# Nanobody replacements against a PqqD family chaperone

The target was a lasso peptide biosynthesis PqqD family chaperone from Bacillales.

Target sequence: MSTNQSLLPARPIQRETGNIASDMNGEKVLLNVNKGKYFNLGEIGGVIWELLEQPMSIRSIVDQLLSIYAVERATCEQQLLAFLDQLLDEGLIFMHDEVRD

Starting nanobody, numbered sequentially like the target: DVQLVESGGGVVQPGGSLRLSCVASGYPFSSLFMGWYRQAPGKEREKVAHIASSGSTEYADSAKGRFTISRDESKNTVYLQMNSLRPEDTAAYYCRAEMIRIGGNYWGQGTLVTVSS

This is the structural model for those sequences.
């Protein structure tokens, strides 16, 4: 169980390269080539993974999920933060630095 | 891990009704996104209905107006009330629980529904 709470709401998040994604029974399964590990992201996690092809804020991810799924906002936010922490811990995503003017 | 046990399947005539039940255990029920899926012989598994912990629901077009998903937090149970059943509703029906988490997807073993004259 992850207890990491270092995600920063203002920094965009994006998926790392080096993962092979497959759809299996509506669920997204990643193979991280360097680690030789599989990660089943599920259906909702798979949608999040696709959104993270582009840099995304946590708020934008939540808004997109609420537009697609009949889920309650508070539960979605709580689980999304924990899920993103898992992805960070596994090196599957990264946070961008803020853009300078 | 989440465990899911379905029940309530059986044989029924066209126009009949059945109520499916799915008892979830191994994780706080209020944190689970619950749903029903079905798979007819020779077809891919398809969504039937979803229900959030808030009670918000979503139905596939094939189920709208005939099926009702509900959940009972005190019994850790999700239900699918199926009315006006048709032969094309014949399938194995699967309970699903999902969390937004790596590995957070769980399926029951399924319960068979047969609608025949």

All structures and effects described here were computed, not measured in experiments.

## E to R at position 98

Replacing E with R at position 98, in the binder's CDR3, was predicted to impair binding relative to the template, the best design so far. E98 had packed against target E43 and I44 and hydrogen-bonded to their backbone, despite the like charge of E43. R98 formed a salt bridge with E43 but lost those contacts, which apparently mattered more than pairing charges.

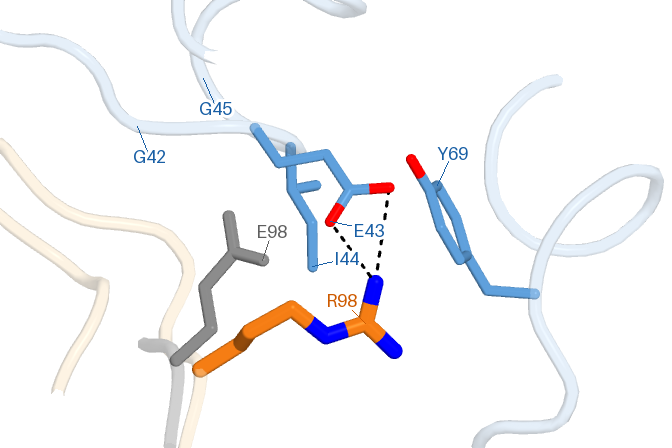
E to R at position 98 near target E43 and I44, with the old side chain gray, the new one orange and target residues blue. The close-ups each come from a single predicted structure, whose polar contacts are dashed; the text counts only contacts that most of the models share.

## E to P at position 98

The change from E to P at position 98 was expected to hurt badly. The model could not place this mutant reliably. Proline has no side-chain group to accept hydrogen bonds from the target backbone, and its rigid ring may also have distorted the loop.

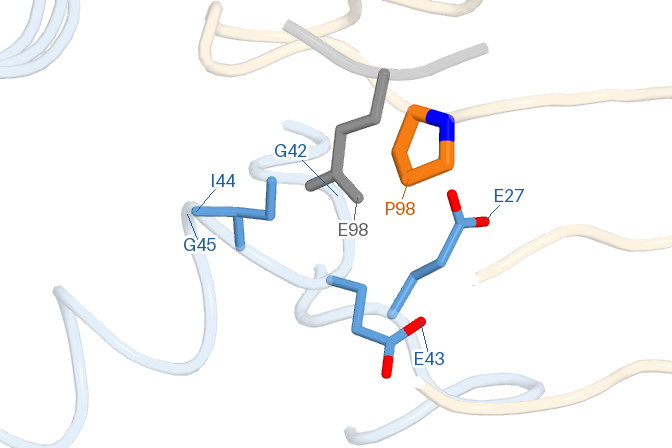
E to P at position 98, with target G42, E43 and I44.

## T to M at position 57

In CDR2, T to M at position 57 was predicted to be neutral. T57 had no consistent contact, and M57 only grazed target A70. Binder A52 also settled against A70, without evident benefit.

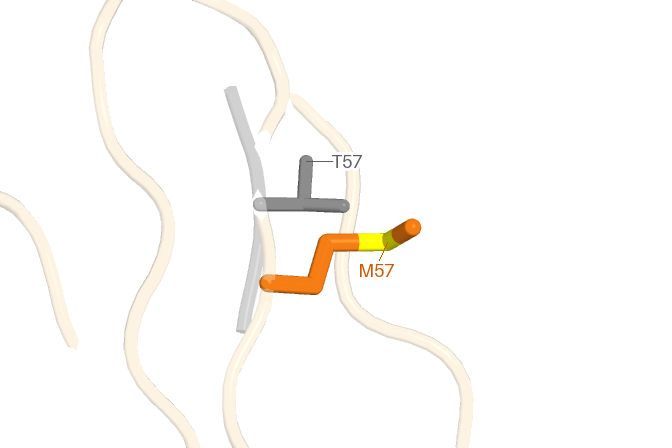
T to M at position 57, with no target residue close enough to draw.

## I to A at position 100

With I to A at position 100, in CDR3, the model rated the nanobody far less likely to bind. I100 had rested against target I44, Q79 and F83, with its backbone hydrogen-bonded to Q79. The mutant had no dependable binding pose, probably because a methyl group was too small to fill this largely hydrophobic site.

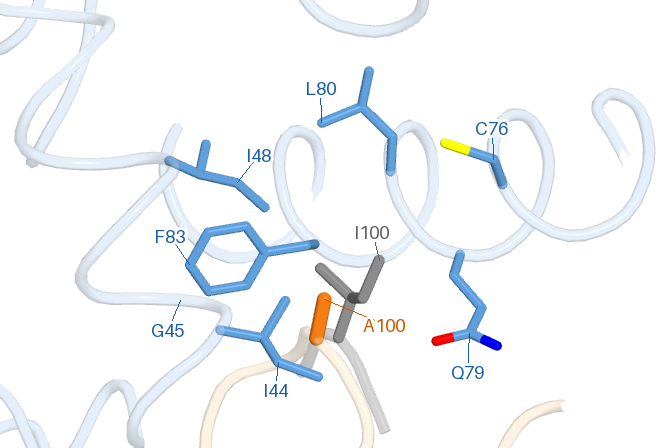
I to A at position 100, among target I44, Q79 and F83.

## I to T at position 102

The predicted effect of I to T at position 102, also in CDR3, was negative. I102 had packed against target F39, F83, Q86 and L87. T102 kept the F83 contact and the backbone hydrogen bond to Q86, and added another bond to Q86, but lost F39 and L87. The lost hydrophobic packing seemed to outweigh both that bond and new contacts from binder R45 and H50 to target N25 and Y69, respectively.

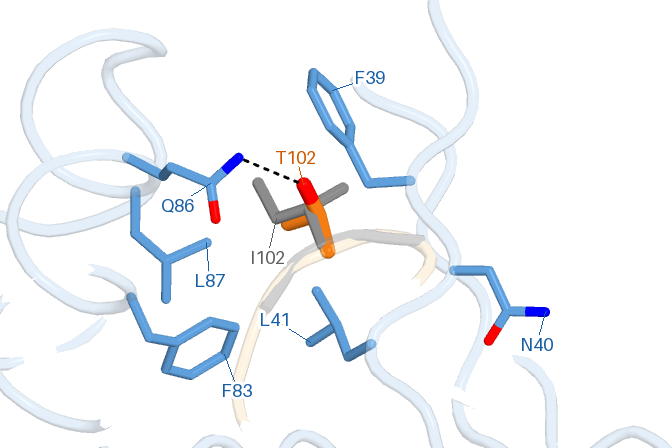
I to T at position 102, beside target F39, F83, Q86 and L87.

## S to E at position 31

Replacing S with E at position 31, in CDR1, left predicted binding about the same. Both residues hydrogen-bonded to target Q79 through their own backbone, which likely made the side chain unimportant.

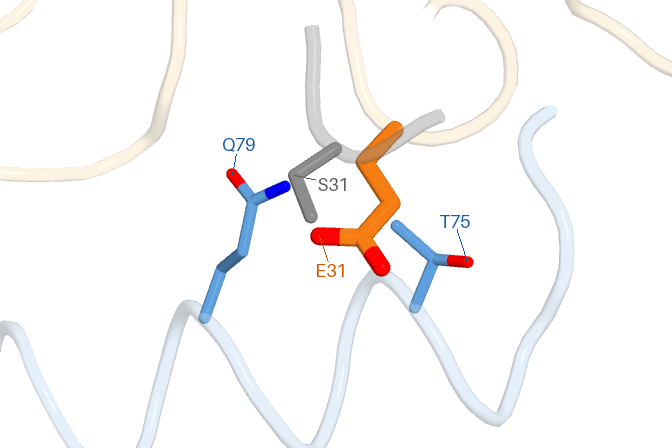
S to E at position 31, near target T75 and Q79.

## H to Q at position 50

H to Q at position 50, in CDR2, was expected neither to help nor to hurt. The mutant merely traded a glancing contact with target E43 for one with Y69.

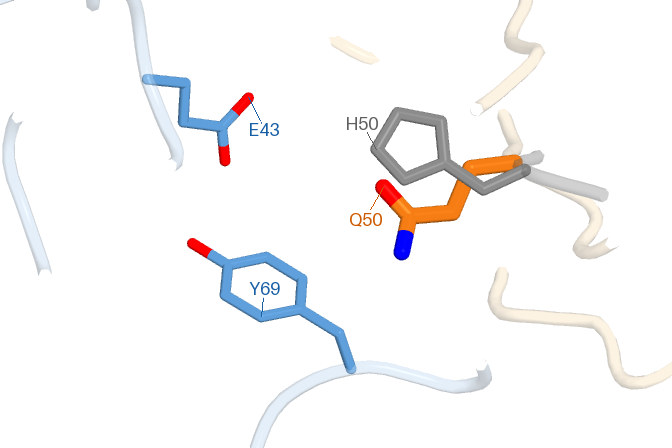
H to Q at position 50, with target E43 and Y69.

## I to Y at position 102

I to Y at position 102 was predicted to be strongly deleterious. No trustworthy pose emerged to show what replaced the isoleucine's packing. Taken with the threonine result, this suggested that the patch around target F39, F83 and L87 suited a medium-sized nonpolar side chain better than a small polar one or a bulky ring.

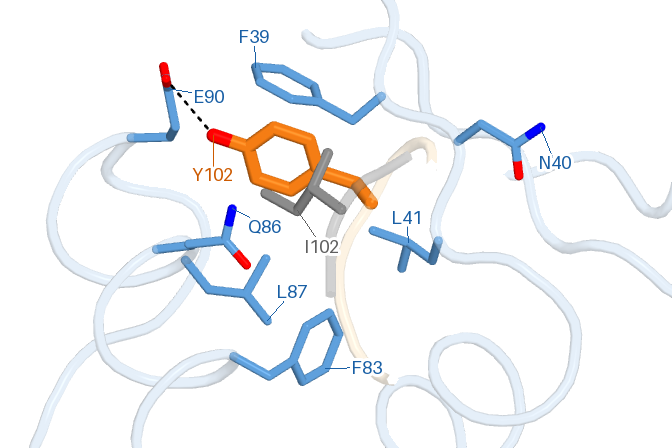
I to Y at position 102, by target F39, F83, Q86 and L87.

## S to D at position 53

S to D at position 53, in CDR2, was predicted to improve binding. S53 had only brushed target T75, whereas D53 packed against E72 and T75 and hydrogen-bonded to both T75 and the E72 backbone. A carboxylate accepts hydrogen bonds well, and these bonds plausibly outweighed any repulsion from the acidic E72. This mutant became the template.

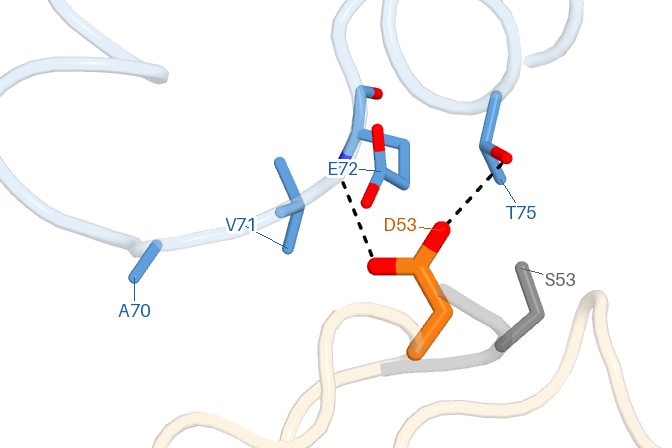
S to D at position 53, next to target E72 and T75.

## D to S at position 53 and N to G at position 105

Together, D to S at position 53 and N to G at position 105, in CDR3, were expected to hurt. S53 gave up the aspartate's hydrogen bonds, and G105 scarcely reached target E27, against which N105 had packed. Binder S54 also lost its bond to the target A70 backbone, and binder R96 its salt bridge with E43. Undoing the earlier gain could explain the decline, leaving the glycine's share uncertain.

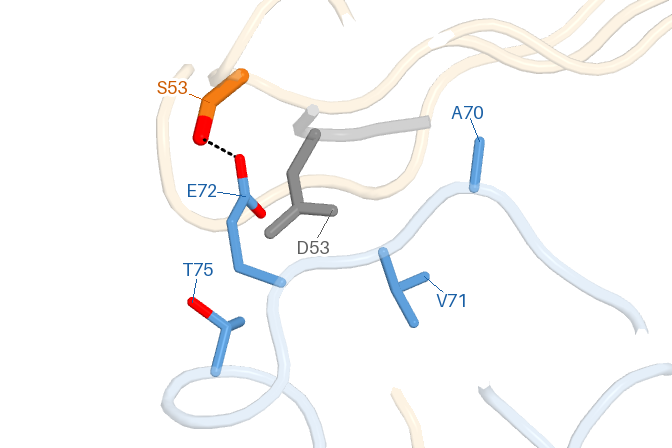
D to S at position 53, near target E72 and T75.

## R to Y at position 101

R to Y at position 101, in CDR3, made the nanobody less likely to bind, by the model. R101 had lightly touched target N40, L41, F83 and Q86, while Y101 packed against A82 and Q86. These contacts did not explain the decline.

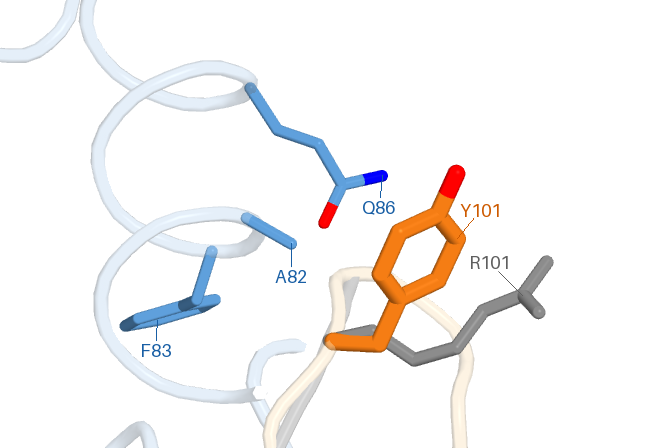
R to Y at position 101, with target A82, F83 and Q86.

## L to I at position 32

The predicted effect of L to I at position 32, in CDR1, was positive. L32 had made no lasting contact, but I32 packed against target V71, T75 and C76. Its binder neighbors adjusted: F33 left target T75 and Q79 and gained Y69, while S30 took over from S31 in bonding to Q79. Isoleucine branches closer to the backbone than leucine, which may have favored this arrangement. The new template carried both I32 and D53.

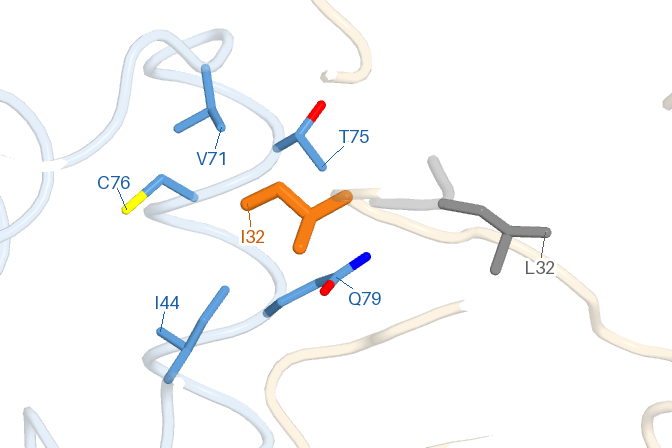
L to I at position 32, beside target V71, T75 and C76.

## S to K at position 54 and I to W at position 100

Combining S to K at position 54, in CDR2, with I to W at position 100 was predicted to impair binding severely. K54 still packed against target V71 and E72 but lost the hydrogen bond to the A70 backbone. W100 reached target I48, L65, C76 and L80, yet lost F83 and the backbone bond to Q79.

Despite small gains elsewhere, binder S30 let go of Q79, and I32 of V71 and T75. The large ring may have displaced CDR1, although neither replacement was tested alone.

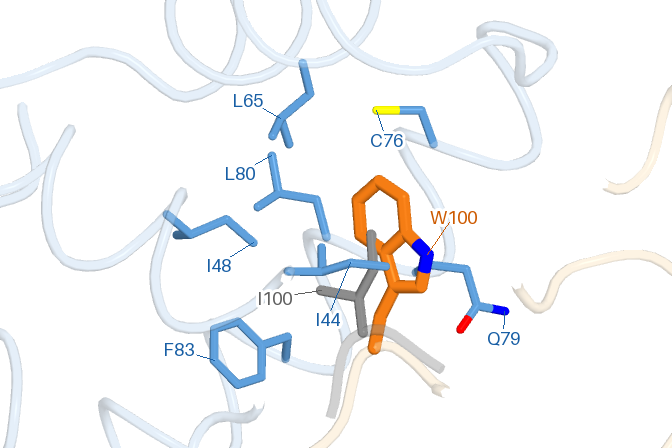
I to W at position 100, among target I44, I48, L65, C76, Q79 and L80.

## R to Y at position 101, with I32 present

On the template containing I32, R to Y at position 101 was predicted to be neutral. Y101 again packed against target A82 and Q86, while binder N105 lost contact with G42. The contacts did not reveal why the earlier penalty had gone, but tyrosine offered no advantage on either template.

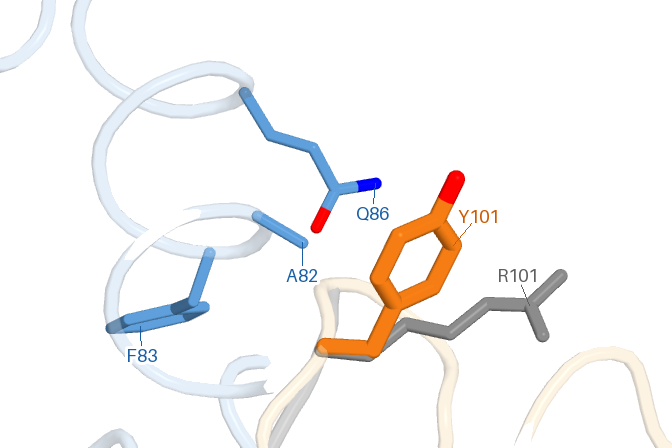
R to Y at position 101 in the I32 template, near target A82, F83 and Q86.

## P to T at position 28

For P to T at position 28, in CDR1, the model foresaw little change. Neither residue engaged the target consistently. Binder N105 again slipped off target G42, at no apparent cost.

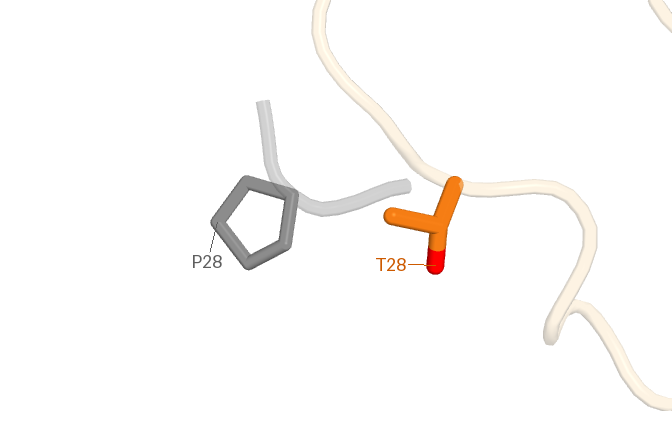
P to T at position 28, with the old binder laid onto the new pose and no target residue near enough to draw.

## I to Y at position 100

I to Y at position 100 was expected to hurt greatly. As with alanine, the model found no convincing pose. With both a smaller and a larger side chain faring poorly, the site between target I44 and F83 appeared to select for size and shape.

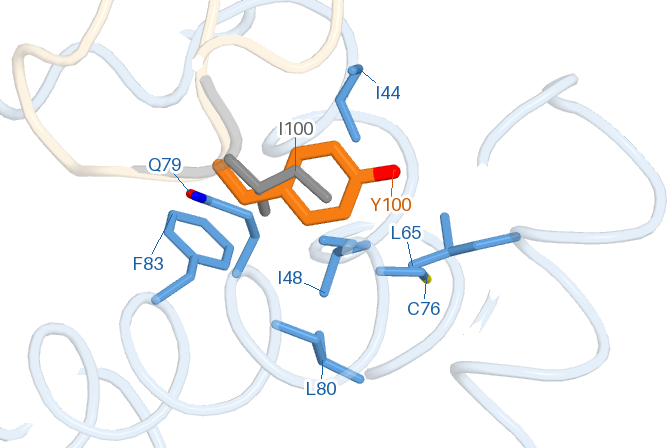
I to Y at position 100, surrounded by target I44, Q79, L80 and F83.

## R to K at position 101

The predicted effect of R to K at position 101 was negligible. Lysine preserved the positive charge and the same faint contacts with target N40, L41, F83 and Q86.

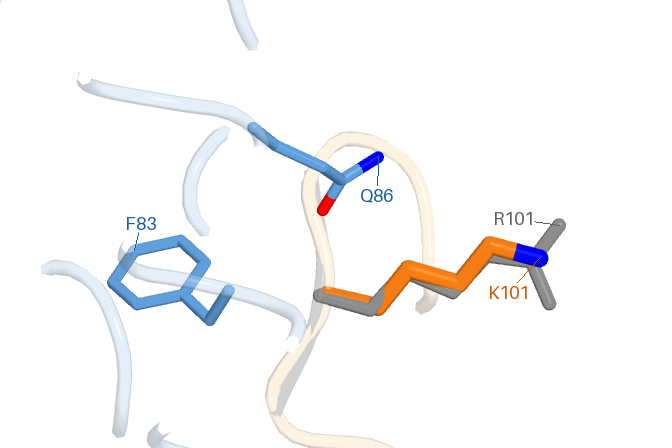
R to K at position 101, near target F83 and Q86.

## A to M at position 52

After A to M at position 52, in CDR2, the nanobody was about as likely to bind, by the model. A52 had packed against target V71, while M52 lay against A70. Binder I32 moved from target T75 and C76 to I44, Y69 and Q79, and binder F33 lost V71. These exchanges apparently balanced out.

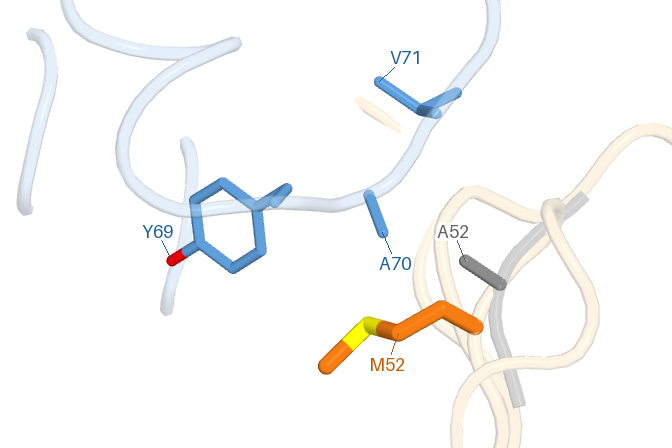
A to M at position 52, with target Y69, A70 and V71.

## F to N at position 29 and N to S at position 105

The pairing of F to N at position 29, in CDR1, with N to S at position 105 was predicted to be beneficial. Position 29 had no stable target contact before or after. The shorter S105 still packed against target E27, but exchanged a hydrogen bond to E27 and contact with G42 for a bond to the E43 backbone.

Binder I32 shifted from target T75 and C76 to I44 and Y69, while binder F33 left V71 and gained E43. Either the new bond or an indirect effect on CDR1 could have helped, so neither replacement could be credited alone. Both were kept.

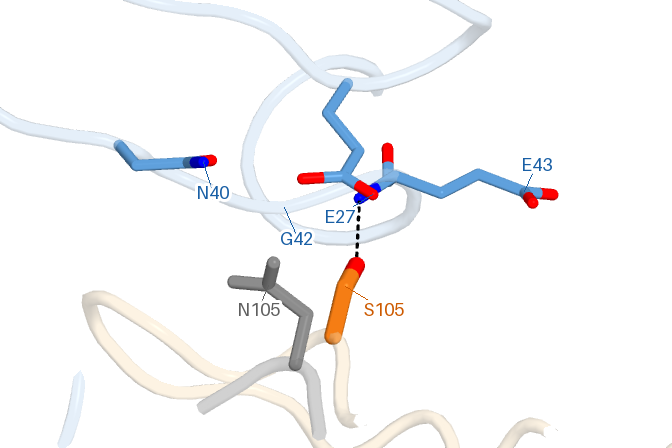
N to S at position 105, near target E27, G42 and E43.

## The final design and what the target favors

The last mutant was the best overall and was predicted to bind far better than the start, with a confidently modelled interface. It carried N29, I32, D53 and S105.

Final sequence: DVQLVESGGGVVQPGGSLRLSCVASGYPNSSIFMGWYRQAPGKEREKVAHIADSGSTEYADSAKGRFTISRDESKNTVYLQMNSLRPEDTAAYYCRAEMIRIGGSYWGQGTLVTVSS

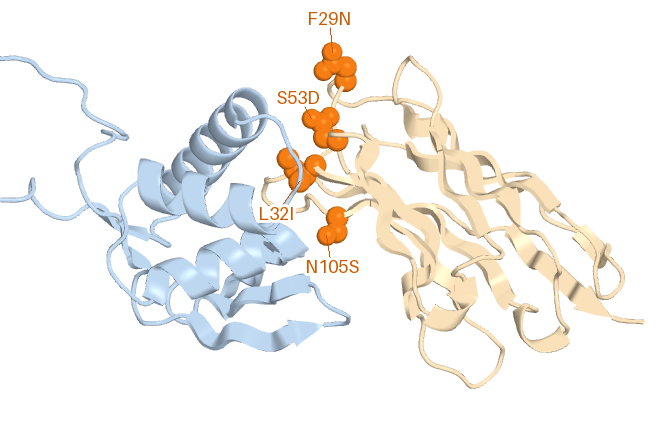
The final complex, with the target pale blue, the binder pale orange and side chains that differ from the start as orange spheres.

The predictions favor medium-sized hydrophobic side chains in CDR3, with I100 against target I44 and F83, and I102 against F83 and L87. Their backbones bond to target Q79 and Q86, respectively. Binder E98 supplies an acceptor for the backbone of target E43 and I44, supported by a salt bridge from binder R96 to E43 and hydrogen bonds from binder G103 to N40 and W107 to E27.

Beyond that core, the predictions favor isoleucine at binder position 32, packing beside F33 on target I44 and Y69, and small polar CDR2 residues along target A70 to E72. D53 was preferred to serine, although in the final model it only packed against V71, while S54 bonded to the A70 backbone. N29 and S105 are supported only as a pair.

Binder positions 28, 31, 50, 52 and 57 tolerated the replacements tried, and position 101 accepted lysine. The predictions argue against shrinking I100 or I102, putting aromatic rings at either position, or giving up the backbone-binding E98 for proline or for a salt bridge.